A surface lined with small polar side chains and exposed backbone gives a binder little grease to bury, and every hydrogen bond made there has to compete with water. That is the problem at this site on a DUF732 domain-containing protein from Mycobacterium fragae. The binder is an antibody Fv with a heavy chain (HC) and a light chain (LC). Every structure and binding effect described here is computed, not measured.

Target sequence: MVAGIWLAPIAHADPQDQPFLSFLAEHNVGGDANTAIRAAHIACAQFTDGLPTSTVEAIVARQVPAVGGDRYWIMAGARQFYCPN

Starting design: VH: EVQLQESGPSLVKPSQTLSLTCSVTGDSITRTSRSWIRKFPGNKLEYMGYIGASGRTYYHPSLKSRISITRDTSKNQYYLQLNSVTTEDTATYYCARGDLAYWGQGTSVTVSS VL: DIVLTQSPATLSVTPGDSVSLSCRASQSVSKYLHWYQQKSHESPRLLIKYANELASGIPSRFSGSGSGTDFTLSINSVETEDFGMYFCQQDYESPKTFGGGTKLEIK

Modelled complex:
């Protein structure tokens, strides 16, 4: 059942963090949970302020380069679990 | 359930300012961006602009000199002002949530001398 | 602005036919292409989001495909309530833009 759940848990998990991390695991996104969650919140701040997807992608790439090519799924998860917009 | 409703005049004279209100229920207008869109005769849709969660605005470049989008968070309403209208501004005006998943019913505005 | 070109402009069909509507973007919009239905005197209704995800409450006879610049909305076995306007819309870059629409009408 559980694939790609190797993201490290965070000490102060928001209840929405676990569904988000499970979503990432379903899409084979691994790595540091804190980094992924931070990238999602950066994306959400931009989305809720109306910025276009291409600009949000560029901001996440610059501010959280560690997420690399997983940006697509992190941004999709952000919209689904943190800021449906 | 999220609902949006436009209100305002149906007839405006050329050179006047068009002012519309979007009243939102079931969601706070500060959680997401809020948009105005219009549909011209002939079924052409134009995205006019938005007010973001922070209160920042974006306006379509062709409208930037004439458009203003504002809000009153205590009333959960946001507003469109379009200055110096011409007959080319005749359209149905919609308010919508930023992801355009929820739209108001639309309000028909005719600009006529 | 990213221009979305929809074709055909009008499509006349008999209920029960299956149809495909085209939307082409002037530059890549990745998967950030959405489809709307608008019937007379109604507001637009979201049908498909992100190229191929069915919106909540939309019948499964609707489906979407495509990525980048070339997108298709398909309706399997058109029903009488499906006649109306169909628009594609991108939200990859500002300004958000709509296609010119395809009118689906009864033959």
């Amino acid at each position: 059942m559980v694939a790609g759940i190797w993201l490290a848990p965070i000490a102060h998990a928001d209840p929405q963090d676990q569904p988000f991390l499970s979503f990432l695991a379903e899409h084979n996104v691994g790595g540091d949970a804190n980094t992924a969650i931070r990238a999602a919140h950066i994306a959400c701040a931009q989305f809720t302020d109306g910025l276009p997807t291409s600009t949000v992608e560029a901001i996440v790439a610059r501010q959280v380069p560690a997420v690399g090519g997983d940006r697509y799924w992190i941004m999709a998860g952000a919209r689904q679990f943190y800021c449906p917009n | 359930e999220v609902q949006l409703q436009e209100s305002g005049p149906s007839l405006v004279k050329p050179s006047q300012t068009l002012s519309l209100t979007c009243s939102v229920t079931g969601d706070s207008i500060t959680r997401t961006s809020r948009s105005w869109i219009r549909k011209f005769p002939g079924n052409k849709l134009e995205y006019m602009g938005y007010i973001g969660a922070s209160g920042r605005t974006y306006y379509h470049p062709s409208l930037k000199s004439r458009i203003s989008i504002t809000r009153d968070t205590s009333k959960n309403q946001y507003y469109l002002q379009l200055n110096s209208v011409t007959t080319e501004d005749t359209a149905t005006y919609y308010c919508a949530r930023g992801d355009l998943a929820y739209w108001g019913q639309g309000t028909s505005v005719t600009v006529s001398s | 602005d990213i221009v979305l070109t929809q074709s055909p402009a009008t499509l006349s069909v008999t209920p029960g036919d299956s149809v495909s509507l085209s939307c082409r973007a002037s530059q890549s919009v990745s998967k950030y292409l959405h489809w709307y239905q608008q019937k007379s005197h109604e507001s637009p209704r979201l049908l498909i989001k992100y190229a191929n995800e069915l919106a909540s409450g939309i019948p499964s006879r609707f489906s979407g495909s495509g990525s980048g610049t070339d997108f298709t909305l398909s309706i399997n076995s058109v029903e009488t309530e499906d006649f109306g306007m169909y628009f594609c819309q991108q939200d990859y870059e500002s300004p958000k833009t709509f296609g010119g629409g395809t009118k689906l009408e009864i033959k």

Binder residues carry an HC or LC prefix, and unprefixed residues belong to the target. Numbering runs sequentially along each chain, not by an antibody scheme. At the outset, the HC meets T48, D49 and G50, while the LC reaches T53, S54, Y72 and R79. Each variant is built on, and compared with, the best design so far, called the working design.

## Variant 1

HC G98 grazes N85. LC Y92 lies against T53 and S54, bonds to their backbone, and hydrogen-bonds to E57. Could HC G98->I/LC Y92->N give the binder a tighter hold on the target?

Prediction: No, a much looser hold. No reliable binding arrangement emerges. Crowding at the former glycine and loss of the tyrosine ring are both plausible causes.

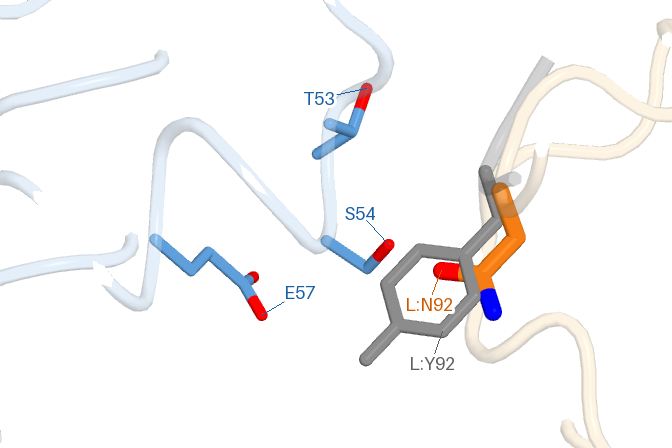
LC Y92->N laid onto the earlier design's pose near T53, S54 and E57, with the old side chain gray, the new one orange and target residues blue. The close-ups each come from a single predicted structure, whose polar contacts are dashed; the discussion ignores those that don't recur across predictions.

## Variant 2

HC S54 hydrogen-bonds to D49 through both side chain and backbone, and the backbone of LC D91 bonds to T53. What does HC S54->L/LC D91->Q do to affinity?

Prediction: Reduces it sharply. The new contacts are uncertain. Leucine has no hydroxyl to offer D49, which may matter, though the glutamine could be just as responsible.

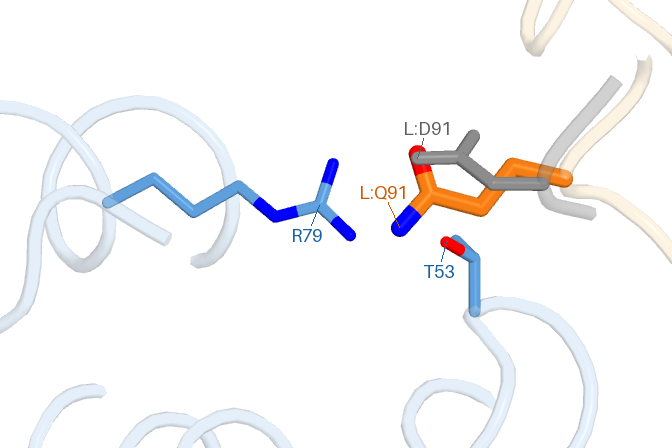
LC D91->Q laid onto the earlier design's pose, with T53 and R79.

## Variant 3

HC A53 rests against T48, and its backbone bonds to T48 and D49. LC N52 has no lasting contact with the target. Tighter or looser binding after HC A53->T/LC N52->T?

Prediction: Neither, really, so the working design stays. HC T53 keeps the alanine's contacts and adds a hydrogen bond to the backbone of T48, while LC E93 gains one to S54. These bonds may only repay the cost of displacing water.

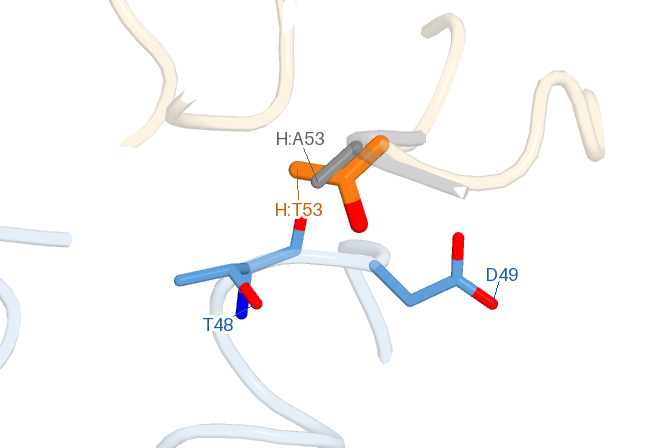
HC A53->T beside T48 and D49.

## Variant 4

HC R56 forms a salt bridge with D49. Which way does binding move with HC R56->Y?

Prediction: Downward, binding deteriorates. The tyrosine's contacts cannot be assigned with confidence. A neutral ring cannot replace a charge pair, so the lost salt bridge is a likely cause in this setting.

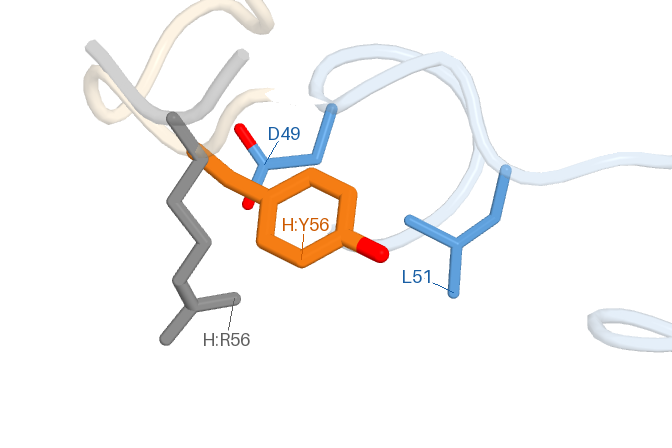
HC R56->Y with D49 and L51.

## Variant 5

LC Y32 leans on T53 and Y72, while LC Y92 engages T53, S54 and E57. Could LC Y32->H/LC Y92->L tighten the hold?

Prediction: No, the hold loosens. The binder's placement becomes doubtful. Both replacements are smaller than tyrosine and may fit less well around T53, but their effects cannot be separated.

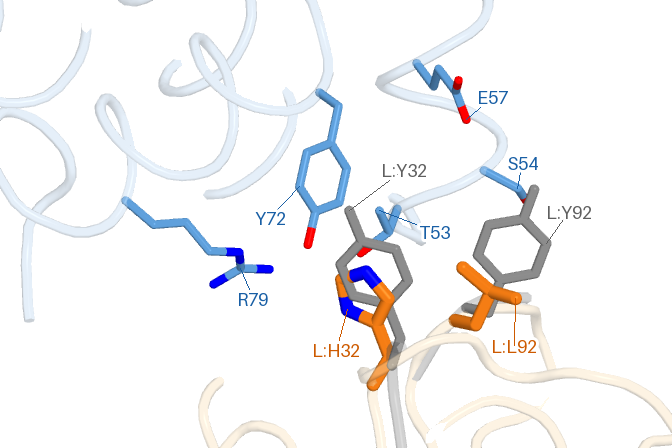
LC Y32->H/LC Y92->L among T53, S54, E57, Y72 and R79.

## Variant 6

LC D91 uses its backbone to hydrogen-bond to T53. What does LC D91->T alone do to affinity?

Prediction: Reduces it greatly. No dependable complex appears, and the old contact does not explain why, since threonine has the same backbone groups. The aspartate's charge or shape may help position its loop, which would also fit the earlier result with glutamine.

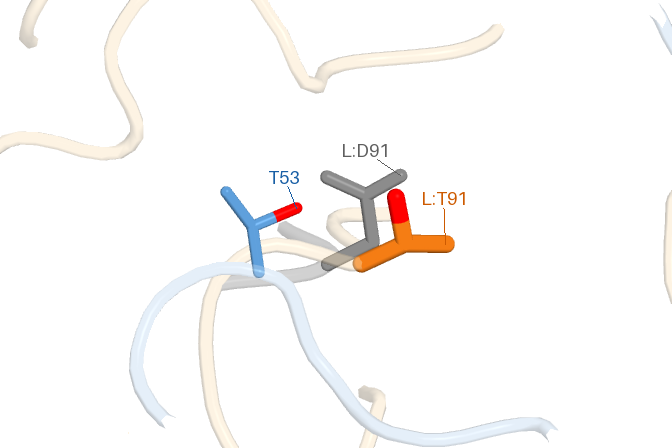
LC D91->T next to T53.

## Variant 7

LC Y32 sits against T53 and Y72, and LC Y50 both touches and hydrogen-bonds to R79. Tighter or looser after LC Y32->R/LC Y50->A?

Prediction: Looser. LC R32 hydrogen-bonds to T53 but brings its positive charge close to R79, and LC A50 makes no lasting contact. LC D91 loses its bond to T53, although HC R56 picks up L51. Trading a partner of R79 for a repelling neighbor probably outweighs the gains.

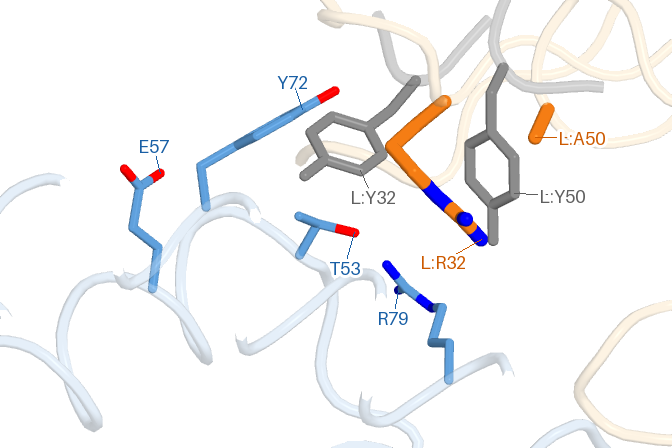
LC Y32->R/LC Y50->A with T53, E57, Y72 and R79.

## Variant 8

HC T32 lightly brushes T48, P84 and N85, and LC K31 only just reaches Y72. In which direction does HC T32->H/LC K31->Y shift binding?

Prediction: Downward, binding weakens. With no trustworthy geometry for the variant and such faint original contacts, the cause stays open.

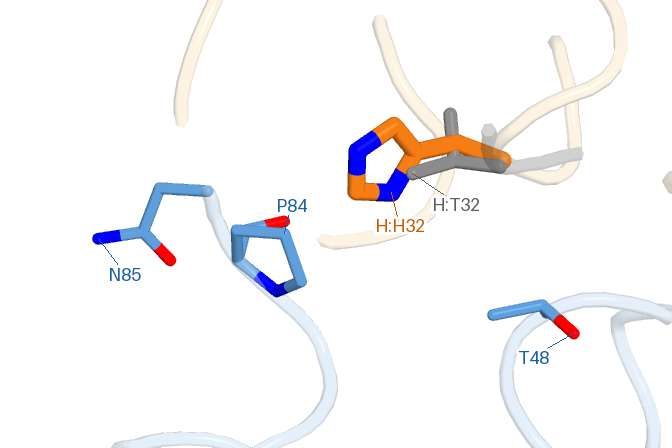
HC T32->H near T48, P84 and N85.

## Variant 9

HC T32 still sits at the fringe of T48, P84 and N85. Could HC T32->E give a tighter hold?

Prediction: No, a far looser one. Where the glutamate settles is unclear. Taken with the histidine variant, this suggests that the spot suits a compact side chain, however light its contacts look.

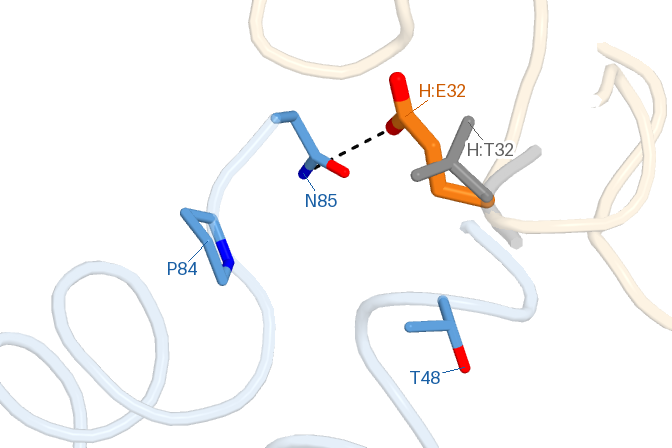
HC T32->E near T48, P84 and N85.

## Variant 10

LC Y32 contacts T53 and Y72, while LC S94 skims P52. What does LC Y32->F/LC S94->D do to affinity?

Prediction: Raises it, and both changes enter the working design. LC F32 keeps the old contacts and adds M75, and LC D94 settles against P52. Elsewhere, LC D91 swaps its bond to T53 for a salt bridge with R79, LC K96 bonds to the backbone of G50, and HC R56 touches L51. A ring without a hydroxyl may suit the nonpolar surface of Y72 and M75, but either change could drive the gain.

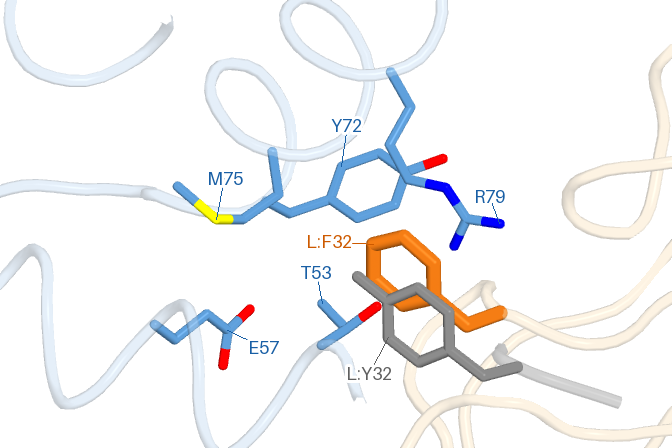
LC Y32->F among T53, E57, Y72, M75 and R79.

## Variant 11

LC Y92 lies along T53 and S54, pairs backbone to backbone with them, and hydrogen-bonds to E57. Tighter or looser after LC Y92->H?

Prediction: Tighter, and the histidine is carried forward. LC H92 retains the backbone bonds and still rests on S54. It gives up E57 and makes a side-chain hydrogen bond to T53. The smaller polar ring seems well sized to bond close to where its backbone is anchored.

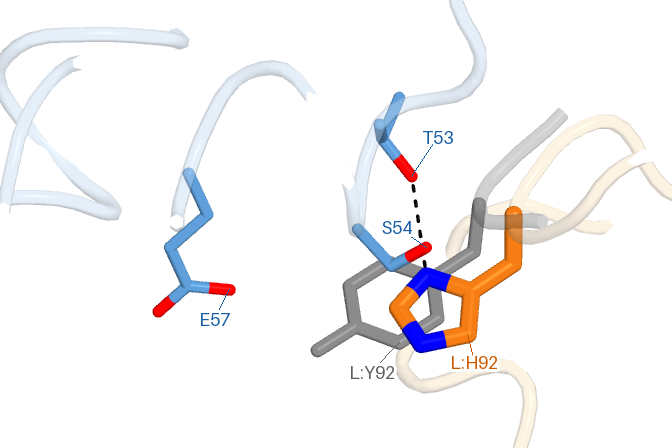
LC Y92->H with T53, S54 and E57.

## Variant 12

HC A53 nestles against T48, with backbone bonds to T48 and D49. LC F32 now touches T53 and Y72. Which way does binding go with HC A53->W/LC F32->L?

Prediction: Steeply downward. The complex has no well-defined arrangement. Tryptophan may be too bulky where threonine is tolerated, and leucine lacks the flat face that phenylalanine offers Y72. Either could account for the drop.

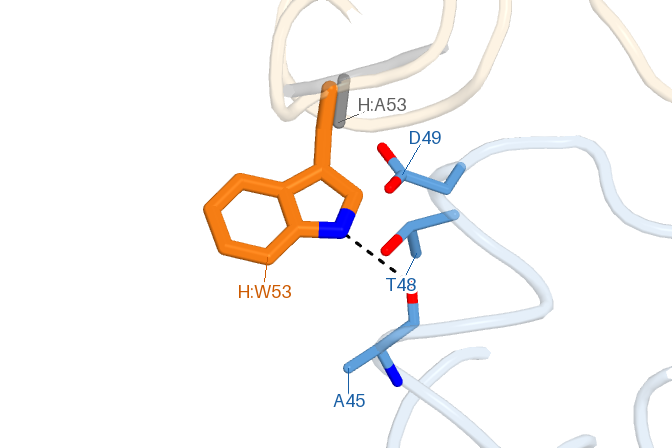
HC A53->W beside A45, T48 and D49.

## Variant 13

HC A53 holds T48 and D49 through its backbone, while LC H92 bonds to T53 and S54 and rests on the latter. Could HC A53->H/LC H92->V strengthen the hold?

Prediction: No, it becomes much looser. Both positions keep their backbone bonds, HC H53 still touches T48, and LC D91 regains its bond to T53. However, LC V92 loses the side-chain bond to T53 and the snug contact with S54. That loss is a plausible cause, though the larger HC residue may also carry a cost.

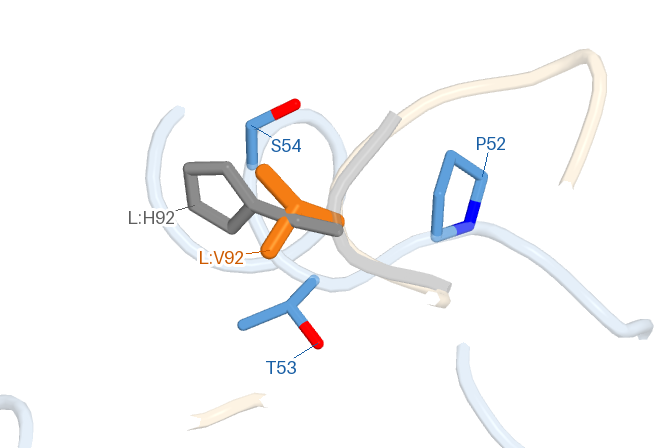
LC H92->V with P52, T53 and S54.

## Variant 14

HC S33 pairs its backbone with that of T48, and HC S54 hydrogen-bonds to D49. What does HC S33->R/HC S54->A do to affinity?

Prediction: Reduces it severely. No convincing fit emerges. Arginine may crowd a close backbone approach, and alanine, like leucine before it, removes the hydroxyl that serves D49.

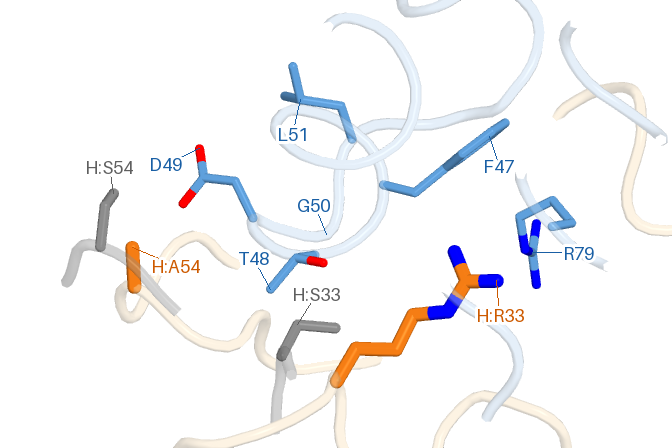
HC S33->R/HC S54->A with F47, T48, D49, G50, L51 and R79.

## Variant 15

HC G52 makes glancing contact with T48 and D49, and LC D94 lies against P52. Tighter or looser after HC G52->S/LC D94->E?

Prediction: Far looser. HC S52 bonds to the backbone of T48 and touches D49, while LC E94 stays on P52. The neighbors rearrange, however. The backbone of HC S33 switches from T48 to N85, and HC A53 and HC S54 lose their backbone bonds to D49. HC S54 gains a bond to T48, and LC Y50 reaches A76. Adding a side chain at the glycine may disrupt a well-matched network, although the glutamate cannot be ruled out.

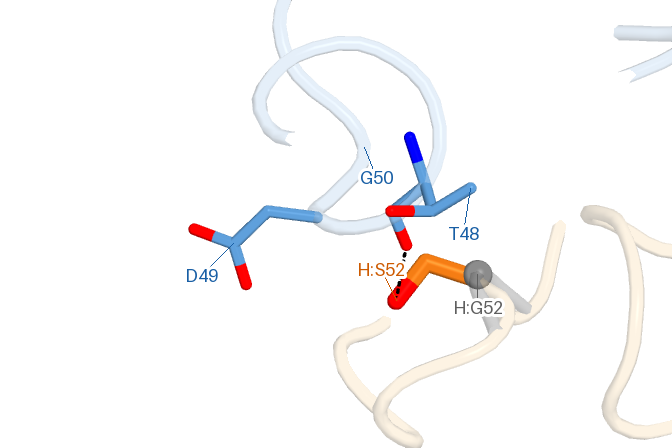
HC G52->S near T48, D49 and G50, with the old binder laid onto the new pose.

## Variant 16

HC R34 makes no consistent target contact. HC R56 now lies against D49 and L51, without its original salt bridge. In which direction does HC R34->W/HC R56->Y move binding?

Prediction: Upward, binding improves, and both changes are kept. HC Y56 covers D49 and L51, while HC W34 has no lasting target contact. HC T32 gains a hydrogen bond to N85, and HC Y50 now touches D49. The same tyrosine is unfavorable in variant 4, but here it has no salt bridge to break. The tryptophan may also help indirectly by shaping its loop, so neither change earns sole credit.

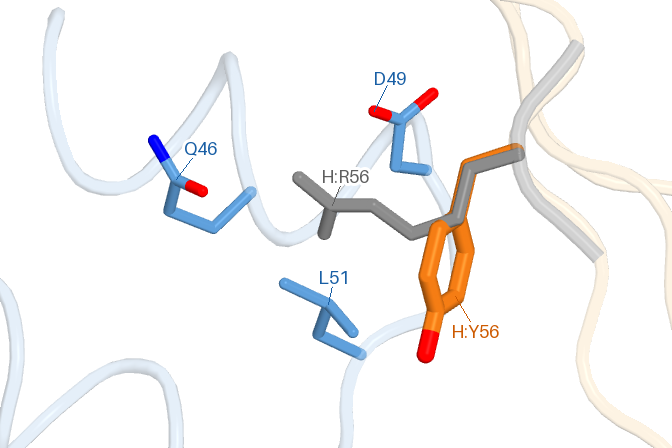
HC R56->Y with Q46, D49 and L51.

## What this target wants

The best design is variant 16, which carries HC R34->W/HC R56->Y/LC Y32->F/LC Y92->H/LC S94->D. It is predicted to bind far better than the starting design, and its interface is modelled with confidence.

Final design: VH: EVQLQESGPSLVKPSQTLSLTCSVTGDSITRTSWSWIRKFPGNKLEYMGYIGASGYTYYHPSLKSRISITRDTSKNQYYLQLNSVTTEDTATYYCARGDLAYWGQGTSVTVSS VL: DIVLTQSPATLSVTPGDSVSLSCRASQSVSKFLHWYQQKSHESPRLLIKYANELASGIPSRFSGSGSGTDFTLSINSVETEDFGMYFCQQDHEDPKTFGGGTKLEIK

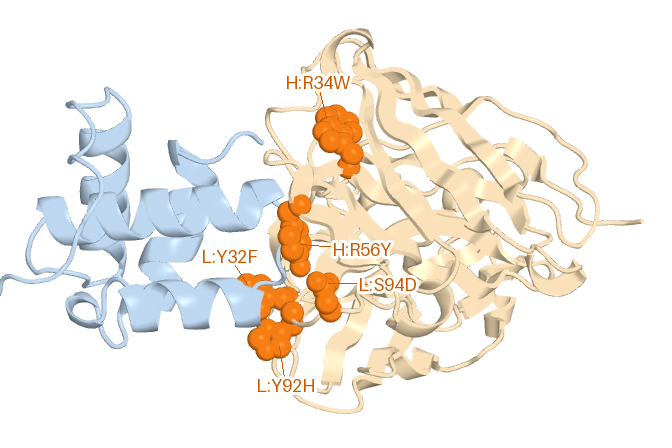
The whole final complex, with the target pale blue, the binder pale orange and side chains that differ from the start as orange spheres.

The predictions favor a binder that follows the target's backbone closely from T48 to S54. On the HC side, that means small residues: HC S33 and HC A53 for backbone bonds to T48, HC G52 to leave room, HC S54 for a hydroxyl toward D49, and compact HC T32 beside N85. HC Y50 and LC K96 bond to the backbone of G50. HC Y56 covers D49 and L51, but is favored only in the later design, alongside HC W34.

On the LC side, they favor a nonpolar ring at LC F32 against T53 and Y72, and a small polar ring at LC H92 for T53 and S54. They also favor keeping the aspartate at LC D91, with LC D94 against P52 and LC Y50 partnering R79.

The predictions argue against bulky residues around T48 and D49, glutamate in place of HC T32, positive charge near R79, and aliphatic replacements for the LC rings, though much of that evidence comes from paired changes. On this polar site, they favor preserving the existing hydrogen-bond network over adding a bond that disturbs it.